# Antibody Fv designs against a ubiquitin-related modifier 1 homolog

Target, ubiquitin-related modifier 1 homolog from Paramecium: MKIIVDFGGGLDICFENKKELTLEFEEQQIKMTDLITRLKTLCNPKKLDFFYTQQLRPGILVLINDADWELEDKEEAQLQHNDRVSFISTLHGG

Starting Fv, numbered sequentially along each chain: VH: QVQLQQSGPELVRPGVSVKISCKGSGHSSDDYHMHWVRQSHVKSLEWIGVIDPEIGATNYNQRFKGKATMTVDKSSSTAYLELARLTSEDSAIYYCSRTDFLGSEIEEYWGQGTTLTVSS VL: DIMLTQSPLSLPVSLGDQASISCRSSQGSGIRWGEHLLEWYLQKPGQSPKLLIYKLSKRESGVPDRFSGSGSGTDFILKISRVEAEDLGVYYCFQHSDSSDTFGGGTKLEIK

This is the structural model for those sequences.
Amino acid sequence: MKIIVDFGGGLDICFENKKELTLEFEEQQIKMTDLITRLKTLCNPKKLDFFYTQQLRPGILVLINDADWELEDKEEAQLQHNDRVSFISTLHGG
Amino acid sequence: QVQLQQSGPELVRPGVSVKISCKGSGHSSDDYHMHWVRQSHVKSLEWIGVIDPEIGATNYNQRFKGKATMTVDKSSSTAYLELARLTSEDSAIYYCSRTDFLGSEIEEYWGQGTTLTVSS
Amino acid sequence: DIMLTQSPLSLPVSLGDQASISCRSSQGSGIRWGEHLLEWYLQKPGQSPKLLIYKLSKRESGVPDRFSGSGSGTDFILKISRVEAEDLGVYYCFQHSDSSDTFGGGTKLEIK
């Protein structure tokens, strides 16, 4: 399955200045935690702390198909083929 | 309860630099942001930038890149805003703000403001 | 550059009235997530600004439920269901973007 990921608030600097990634998974359905784990492996190791430490850095807003991930159970959210997930560094977070 | 105490008013000549401090006190979350805002009669409120003190990450409003530098001394719980190459257009009240992250909620605190006057 | 236009500039009310304050973003084709970054602040006379609403509609801790934020696209509204004396002051909208964060010009909520 395929997931589209985009970045805002400067987080693209952690991913080679790419504003959008297309990620492929062998599974037909994954959780948000699985997506975040993949993104941690793709992140520049010198900039990983800007994205994730013990959790996503405070202030990062997460959207699934332009809706706040709190509506989809956050880390436990089920992702489907062609879902768009956005990670945006903000003042007050999400 | 967190309180933010800013340094006193500054009267300076054009061309110099100034460093404004913002000292926090009280018990608070270890997960927080500091941000800076200025207010003038001409331009009203302007956002300067934000710093994540845990990792030292900064994001500046493009208009303040090269003008403003934000730092935090975690041992003293003090945030700093340094302003370079001052002009009369930098005359404003400068506010610090702290956002504490408490799970899915936030709490935000503001300093009292520091008046900067740049006179020729 | 993003510009936020607030209306009205001044809003005279009686205590207990409902009040509505409008904020419009100048984005023609804006950032897709921009509405999630819309915030409202209140500044009382002689005081620092105070965050009321973030993420379009989420109240900051301790903000009364008579305050509500809404909107979509480029048009946003703050509503106060029953104005109290402590609500008087200047209201600012704010929108965070990748390169330019912008406050609106303000709306003064005052007694008739």
């Amino acid at each position: 399955m395929k997931i589209i990921v985009d970045f805002g608030g400067g987080l693209d600097i952690c991913f080679e200045n790419k504003k959008e990634l297309t990620l492929e998974f062998e599974e037909q359905q994954i959780k948000m935690t699985d997506l975040i784990t993949r993104l941690k492996t793709l992140c520049n190791p010198k900039k990983l702390d800007f994205f994730y430490t013990q959790q996503l850095r405070p202030g990062i807003l997460v959207l699934i198909n332009d809706a706040d991930w709190e509506l989809e159970d956050k880390e436990e959210a089920q992702l489907q083929h062609n879902d768009r997930v956005s990670f945006i560094s903000t003042l007050h977070g999400g | 309860q967190v309180q933010l105490q800013q340094s006193g008013p500054e009267l300076v000549r054009p061309g110099v630099s100034v460093k404004i401090s913002c000292k926090g006190s009280g018990h608070s979350s270890d997960d927080y942001h500091m941000h800076w805002v200025r207010q003038s009669h001409v331009k009203s409120l302007e956002w300067i930038g934000v710093i994540d003190p845990e990792i030292g990450a900064t994001n500046y409003n493009q208009r303040f890149k090269g003008k403003a530098t934000m730092t935090v001394d975690k041992s003293s719980s003090t945030a700093y805003l340094e302003l370079a190459r001052l002009t009369s257009e930098d005359s404003a009240i400068y506010y610090c703000s702290r956002t504490d992250f408490l799970g899915s909620e936030i709490e935000e605190y503001w300093g009292q403001g520091t008046t900067l006057t740049v006179s020729s | 550059d993003i510009m936020l236009t607030q209306s009205p500039l001044s809003l005279p009310v009686s205590l207990g009235d409902q009040a509505s304050i409008s904020c419009r973003s100048s984005q023609g084709s804006g950032i897709r997530w921009g509405e999630h970054l819309l915030e409202w602040y209140l500044q009382k006379p002689g005081q620092s600004p105070k965050l009321l609403i973030y993420k379009l509609s989420k109240r900051e801790s301790g903000v009364p439920d008579r305050f509500s934020g809404s909107g979509s696209g480029t048009d946003f509204i703050l509503k106060i269901s029953r104005v109290e004396a402590e609500d008087l002051g200047v209201y600012y909208c704010f929108q965070h973007s990748d390169s330019s964060d912008t406050f609106g010009g303000g709306t003064k909520l005052e007694i008739k």

All structures and binding changes described here were computed, and none was observed in an experiment.

## Heavy-chain p.Ala57Asn/p.Ser104Arg

This pair was predicted to impair binding severely. Ala57 in CDR-H2 had packed against target Phe50, while Ser104 in CDR-H3 had only grazed target Glu70. The mutant could not be placed reliably on the target, leaving the role of each larger side chain unresolved.

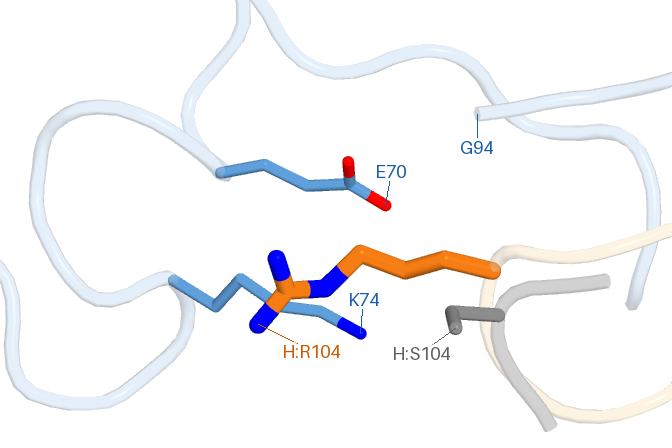
Heavy-chain p.Ser104Arg on the parent pose, with the old side chain gray, the new one orange and target Glu70, Lys74 and Gly94 blue. Here and below, any dashes link polar atoms that lie close in one sampled model; some don't hold up in repeat predictions, and the text doesn't count them.

## Heavy-chain p.Glu107Pro and light-chain p.Glu35Lys

The design came out far behind the starting sequence in the prediction. Neither glutamate, in CDR-H3 and CDR-L1 respectively, had held a steady target contact, yet no dependable pose emerged. Proline's rigidity or the charge reversal may have disturbed the loops.

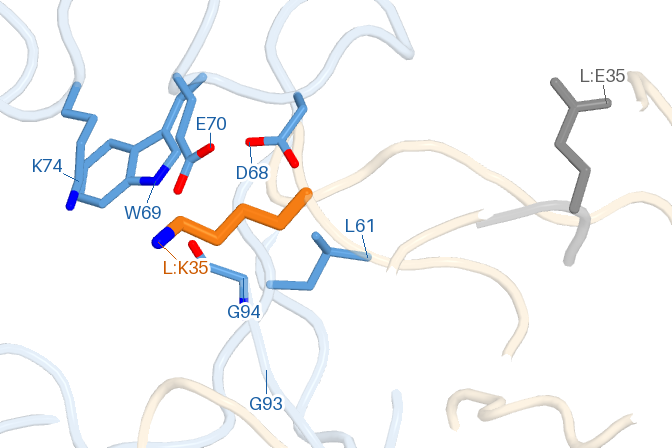
Light-chain p.Glu35Lys on the parent pose, near target Asp68, Glu70 and Lys74.

## Heavy-chain p.Ile55Tyr/p.Ile106Thr and light-chain p.Leu51Ser

Together these mutations were predicted to impair binding greatly. Ile55 in CDR-H2 had packed against target Asp49, Phe50 and Arg57, but tyrosine kept only Asp49. Ile106 in CDR-H3 and framework Leu51 had both rested on target His92. In a shifted pose, Thr106 met target Pro58 and Gly93 instead, and Ser51 hardly reached His92. Losing these hydrophobic contacts may have contributed.

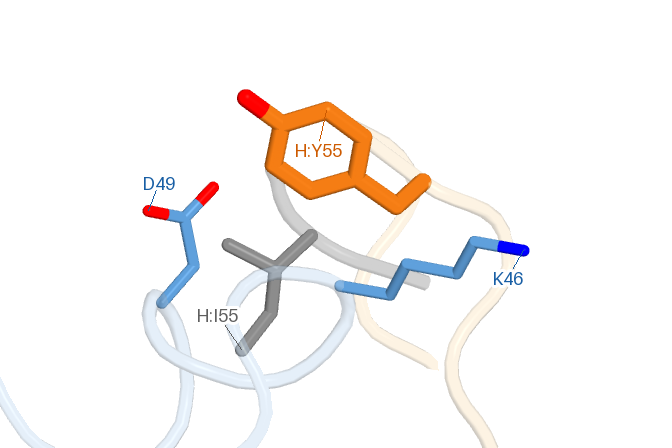
Heavy-chain p.Ile55Tyr near target Lys46 and Asp49, with the old binder overlaid on the new pose.

## Heavy-chain p.Glu54Asp

This CDR-H2 mutation was predicted to improve binding. Glutamate had only brushed target Arg57, whereas aspartate formed a salt bridge with it. The charge was unchanged, so the shorter side chain probably positioned its carboxylate better. Heavy-chain His33, Asp52 and Ala57 also gained packing on target Leu91, although some other contacts lapsed. The design became the parent sequence.

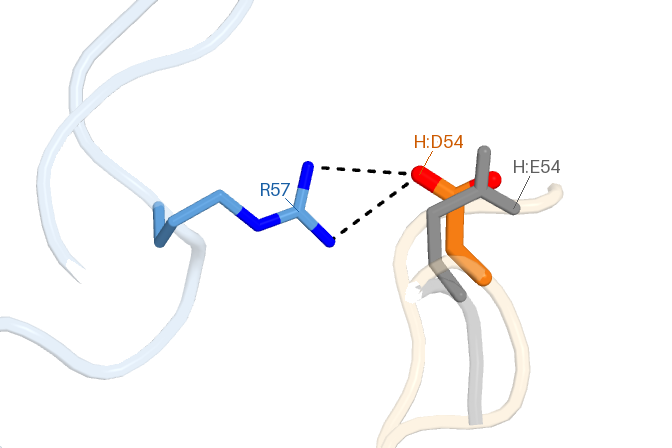
Heavy-chain p.Glu54Asp beside target Arg57.

## Heavy-chain p.Glu108Ser and light-chain p.Asp98Glu

The pair came out ahead in the prediction. Position 108 in CDR-H3 had no steady contact in either the parent sequence or the mutant. In CDR-L3, Glu98 kept aspartate's hydrogen bond to the backbone of target Gly9 but lost a backbone bond to target His92. Heavy-chain Asn59 traded packing on His92 for a hydrogen bond to the target Leu91 backbone. Neither mutation could be credited alone, and both were carried forward.

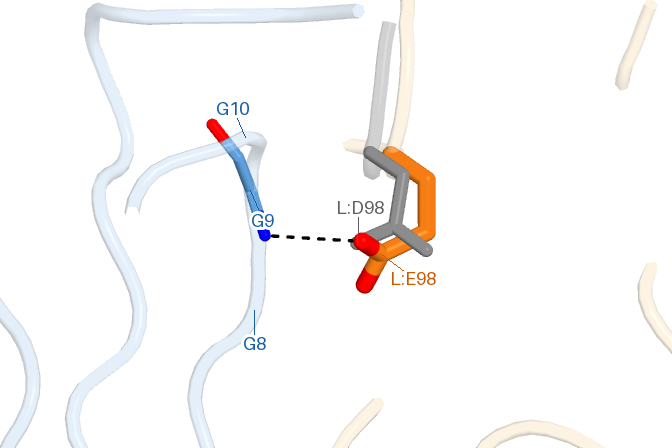
Light-chain p.Asp98Glu beside target Gly8, Gly9 and Gly10.

## Heavy-chain p.Glu107Pro and light-chain p.Glu35Lys/p.Asp101Asn

The prediction put this design far behind the parent sequence. Asp101 in CDR-L3 had only skimmed target Thr90, and the two glutamates had no steady contacts. As when that pair was tried before, no reliable pose resulted, so little could be learned about Asn101.

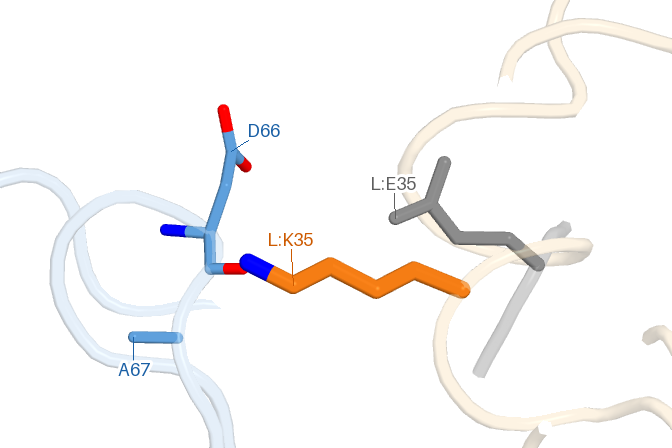
Light-chain p.Glu35Lys on the parent pose, near target Asp66 and Ala67.

## Heavy-chain p.Asp52Leu/p.Asn59Gly/p.Ser104Asp

These mutations were predicted to impair binding sharply. In CDR-H2, Asp52 had formed a salt bridge with target Arg57, and Asn59 had bonded to the target Leu91 backbone. Ser104 by now packed on target Glu70 and hydrogen-bonded to target Lys74. The mutant's placement was uncertain, plausibly because leucine and glycine lacked the polar groups for those CDR-H2 contacts.

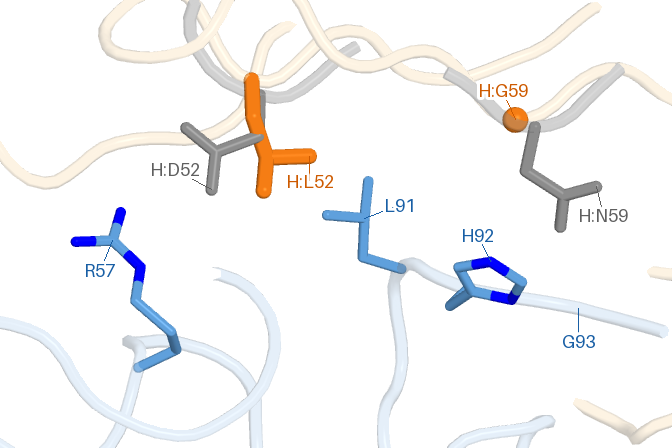
Heavy-chain p.Asp52Leu/p.Asn59Gly on the parent pose, near target Arg57, Leu91 and His92.

## Heavy-chain p.Ile55Thr and light-chain p.Arg32Thr

This design fell far behind in the prediction. Thr55 lost isoleucine's packing on target Asp49 and Phe50. Arg32 in CDR-L1 had formed salt bridges with target Asp6 and Asp66, whereas the short, neutral threonine only packed against and hydrogen-bonded to Asp66. The pose shifted, and the bridge from heavy-chain Asp54 to target Arg57 broke. Either mutation could have been responsible.

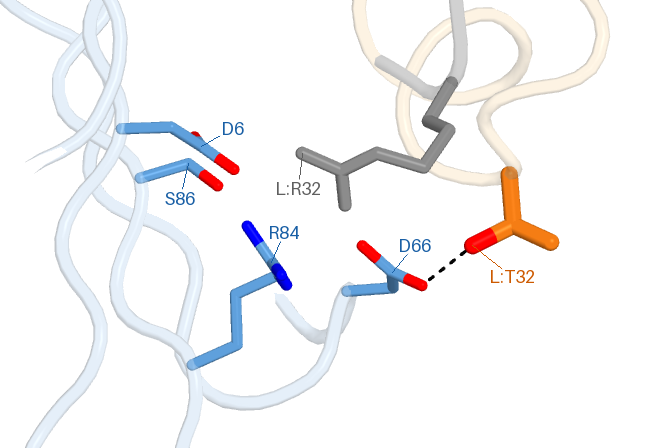
Light-chain p.Arg32Thr among target Asp6, Asp66, Arg84 and Ser86.

## Heavy-chain p.Ile55Phe

On its own, this mutation was predicted to impair binding greatly. Phenylalanine touched target Asp49, Thr53 and Arg57 but gave up target Phe50. Tyrosine and threonine had lost that contact too, suggesting that isoleucine's branched, nonpolar shape suited the site better than a ring or a smaller polar group.

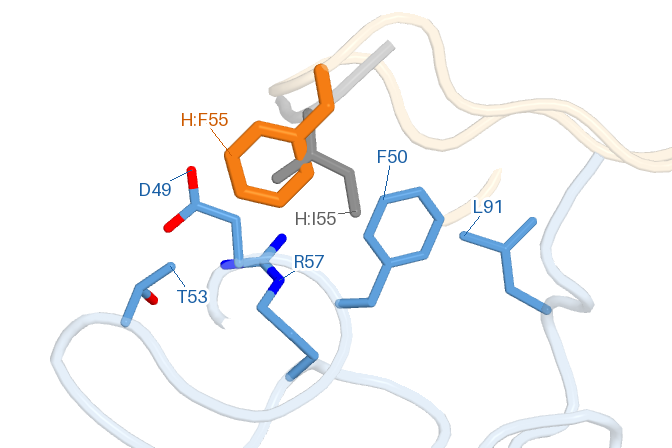
Heavy-chain p.Ile55Phe near target Asp49, Phe50, Thr53 and Arg57.

## Heavy-chain p.Gly103Tyr/p.Ser104Gly and light-chain p.Asp101Leu

The combination came out well behind, by a large margin, in the prediction. In CDR-H3, Gly103 had grazed target Lys74, and tyrosine found no steady partner. Gly104 lacked the hydroxyl that had bonded to Lys74 and also lost the packing on target Glu70. Leu101 did pack on target Leu91, but the pose shifted and heavy-chain His33 lost that same residue.

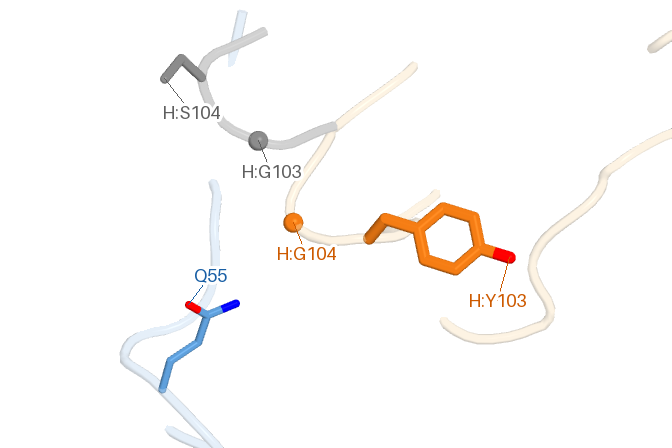
Heavy-chain p.Gly103Tyr/p.Ser104Gly near target Gln55, with the old binder overlaid on the new pose.

## Heavy-chain p.Asp52Arg/p.Ala57Trp

Binding was predicted to be severely impaired by this pair. Asp52 had paired with target Arg57, and Ala57 had fitted against target Phe50 and Leu91. No credible pose was found. Arginine would have faced a like charge, and tryptophan may have been too bulky for alanine's space.

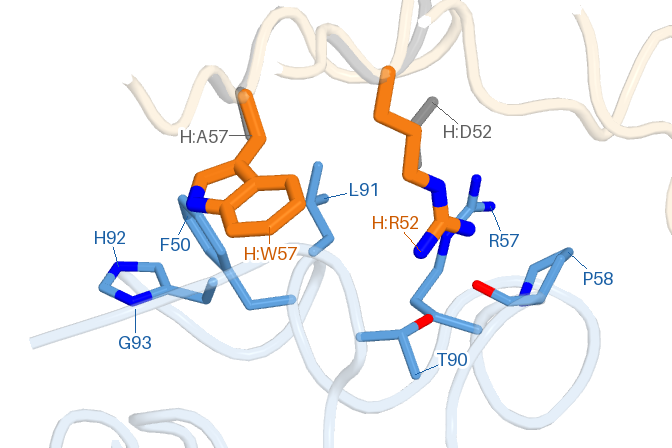
Heavy-chain p.Asp52Arg/p.Ala57Trp on the parent pose, near target Phe50, Arg57 and Leu91.

## Light-chain p.Asp101Ala

Alanine here came out behind in the prediction. It lost aspartate's marginal touch on target Thr90, while heavy-chain Asn59 switched from bonding to the target Leu91 backbone to packing on target His92. These small changes did not clearly explain the result; aspartate may have supported the shape of CDR-L3.

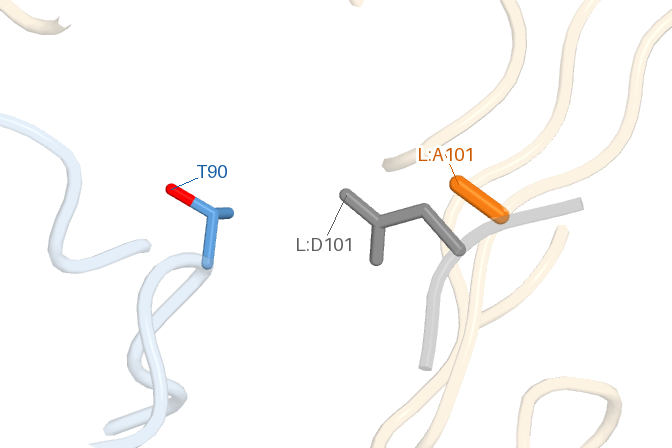
Light-chain p.Asp101Ala beside target Thr90.

## Heavy-chain p.Asp52Asn/p.Asn59His

The two mutations were predicted to impair binding heavily, and no trustworthy pose emerged. Asparagine kept the size of Asp52 but not the charge that had paired with target Arg57. Histidine replaced the amide that had bonded to the target Leu91 backbone. The result was consistent with a need for charge at position 52, without isolating it.

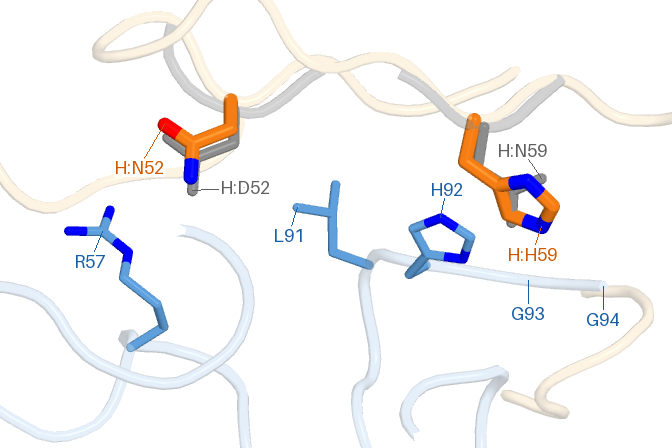
Heavy-chain p.Asp52Asn/p.Asn59His on the parent pose, near target Arg57, Leu91 and His92.

## Heavy-chain p.His33Leu

This CDR-H1 mutation came out far behind in the prediction. Histidine had hydrogen-bonded to the backbone of target Pro58 and packed on target Leu91. Leucine merely packed on Pro58, and heavy-chain Ser104 lost its bond to target Lys74. The position appeared to need a ring that could both pack and donate a hydrogen bond.

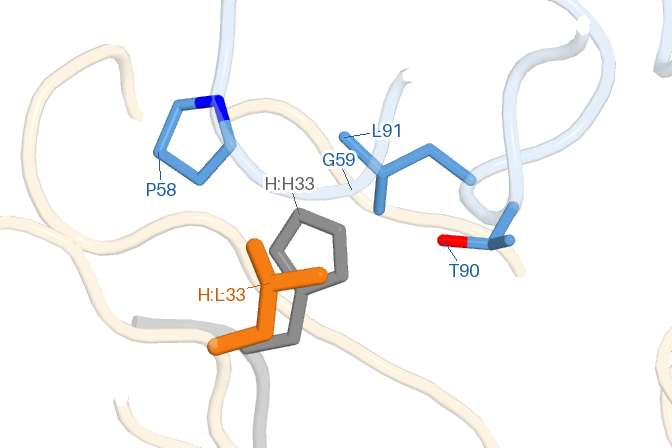
Heavy-chain p.His33Leu near target Pro58, Gly59, Thr90 and Leu91.

## Heavy-chain p.Val50Pro/p.Asp52Ile and light-chain p.Asp101Tyr

A large impairment of binding was predicted for this design. Val50 in CDR-H2 and Asp52 had both packed on target Leu91, and Asp101 had lain at the edge of target Thr90. As with every other replacement of Asp52, the acid facing target Arg57 was gone and the pose was unresolved. Proline and the bulky tyrosine may also have distorted their surroundings.

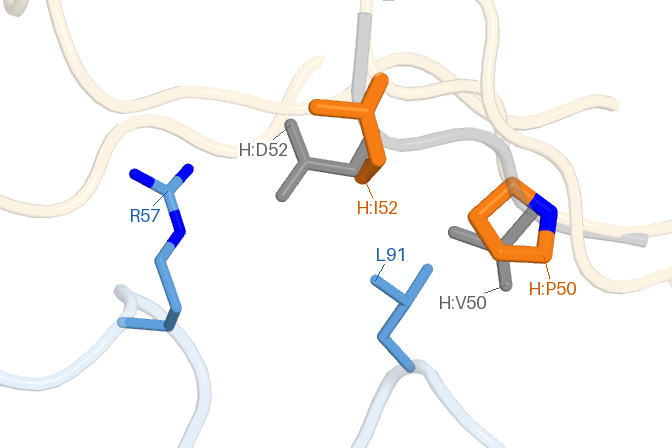
Heavy-chain p.Val50Pro/p.Asp52Ile on the parent pose, near target Arg57 and Leu91.

## Light-chain p.Ser29Pro/p.Glu98Asp

The prediction left this pair far behind the parent sequence. Position 29 in CDR-L1 had no steady contact before or after. The pose shifted, and Asp98 lost the hydrogen bond to the target Gly9 backbone. Aspartate had made that bond in the starting design, so its shorter reach was unlikely to be the whole cause; proline may have reshaped CDR-L1.

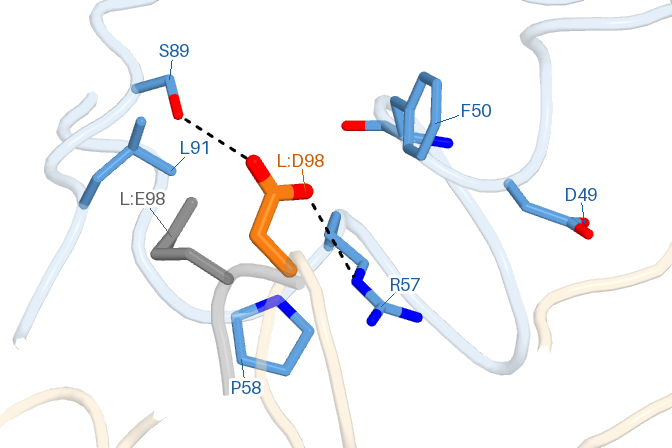
Light-chain p.Glu98Asp with target Phe50, Arg57 and Leu91, and the old binder overlaid on the new pose.

## Heavy-chain p.Gly56Asp and light-chain p.Gly34Ala/p.Ser97Gly

These mutations were predicted to improve binding. Positions 56 in CDR-H2 and 34 in CDR-L1 had no steady contact before or after, and Gly97 in CDR-L3 gained only a faint touch on target Gly9. The contacts did not explain the gain, which may have reflected altered loop flexibility. All three were kept.

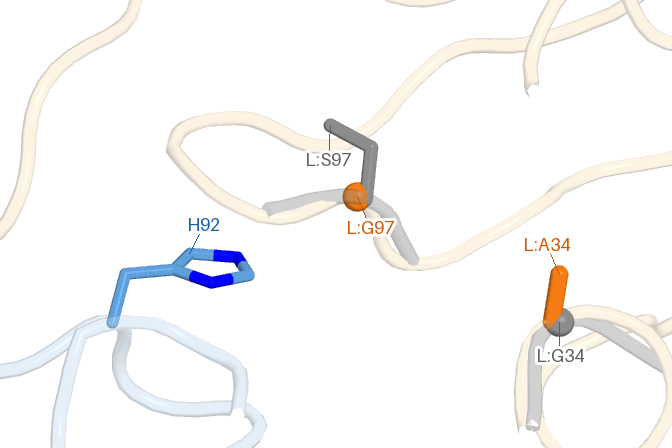
Light-chain p.Gly34Ala/p.Ser97Gly with target His92.

## Final sequence

The best design carried heavy-chain p.Glu54Asp/p.Gly56Asp/p.Glu108Ser and light-chain p.Gly34Ala/p.Ser97Gly/p.Asp98Glu. It came out far ahead of the start in the prediction, with a confidently modelled interface.

Final Fv: VH: QVQLQQSGPELVRPGVSVKISCKGSGHSSDDYHMHWVRQSHVKSLEWIGVIDPDIDATNYNQRFKGKATMTVDKSSSTAYLELARLTSEDSAIYYCSRTDFLGSEIESYWGQGTTLTVSS VL: DIMLTQSPLSLPVSLGDQASISCRSSQGSGIRWAEHLLEWYLQKPGQSPKLLIYKLSKRESGVPDRFSGSGSGTDFILKISRVEAEDLGVYYCFQHGESSDTFGGGTKLEIK

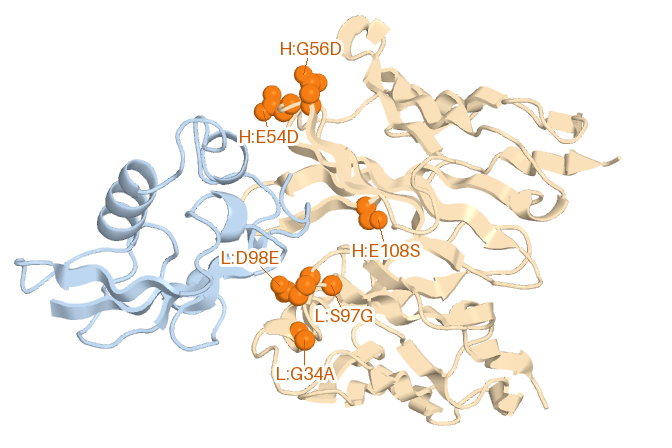
The final complex, with the target pale blue, the binder pale orange and side chains that differ from the start as orange spheres.

## What the target wanted from a binder

On the heavy chain, the predictions favored short acids, Asp52 and Asp54, facing target Arg57. They favored His33 for bonding to the target Pro58 backbone, and compact nonpolar side chains, Val50, Ile55 and Ala57, around target Leu91 and Phe50. Phe101 covered target Pro58 and Gly59, and Ser104 offered a hydroxyl to target Lys74. Single mutations supported positions 33, 54 and 55 most directly.

On the light chain, the favored design met the target's acids with basic residues: Arg32 at Asp6 and Asp66, Lys55 at Asp68, and Lys58 at Glu70. Trp33, His36 and Leu37 covered the target patch of Phe7, Leu61, Leu63 and Ile88, while Glu98 bonded to the target Gly9 backbone. Most of these positions were never varied.

The predictions disfavored an aromatic ring at heavy-chain 55, leucine at heavy-chain 33 and alanine at light-chain 101. Every design that replaced heavy-chain Asp52 or introduced a proline also came out far behind, although those mutations were never tested alone.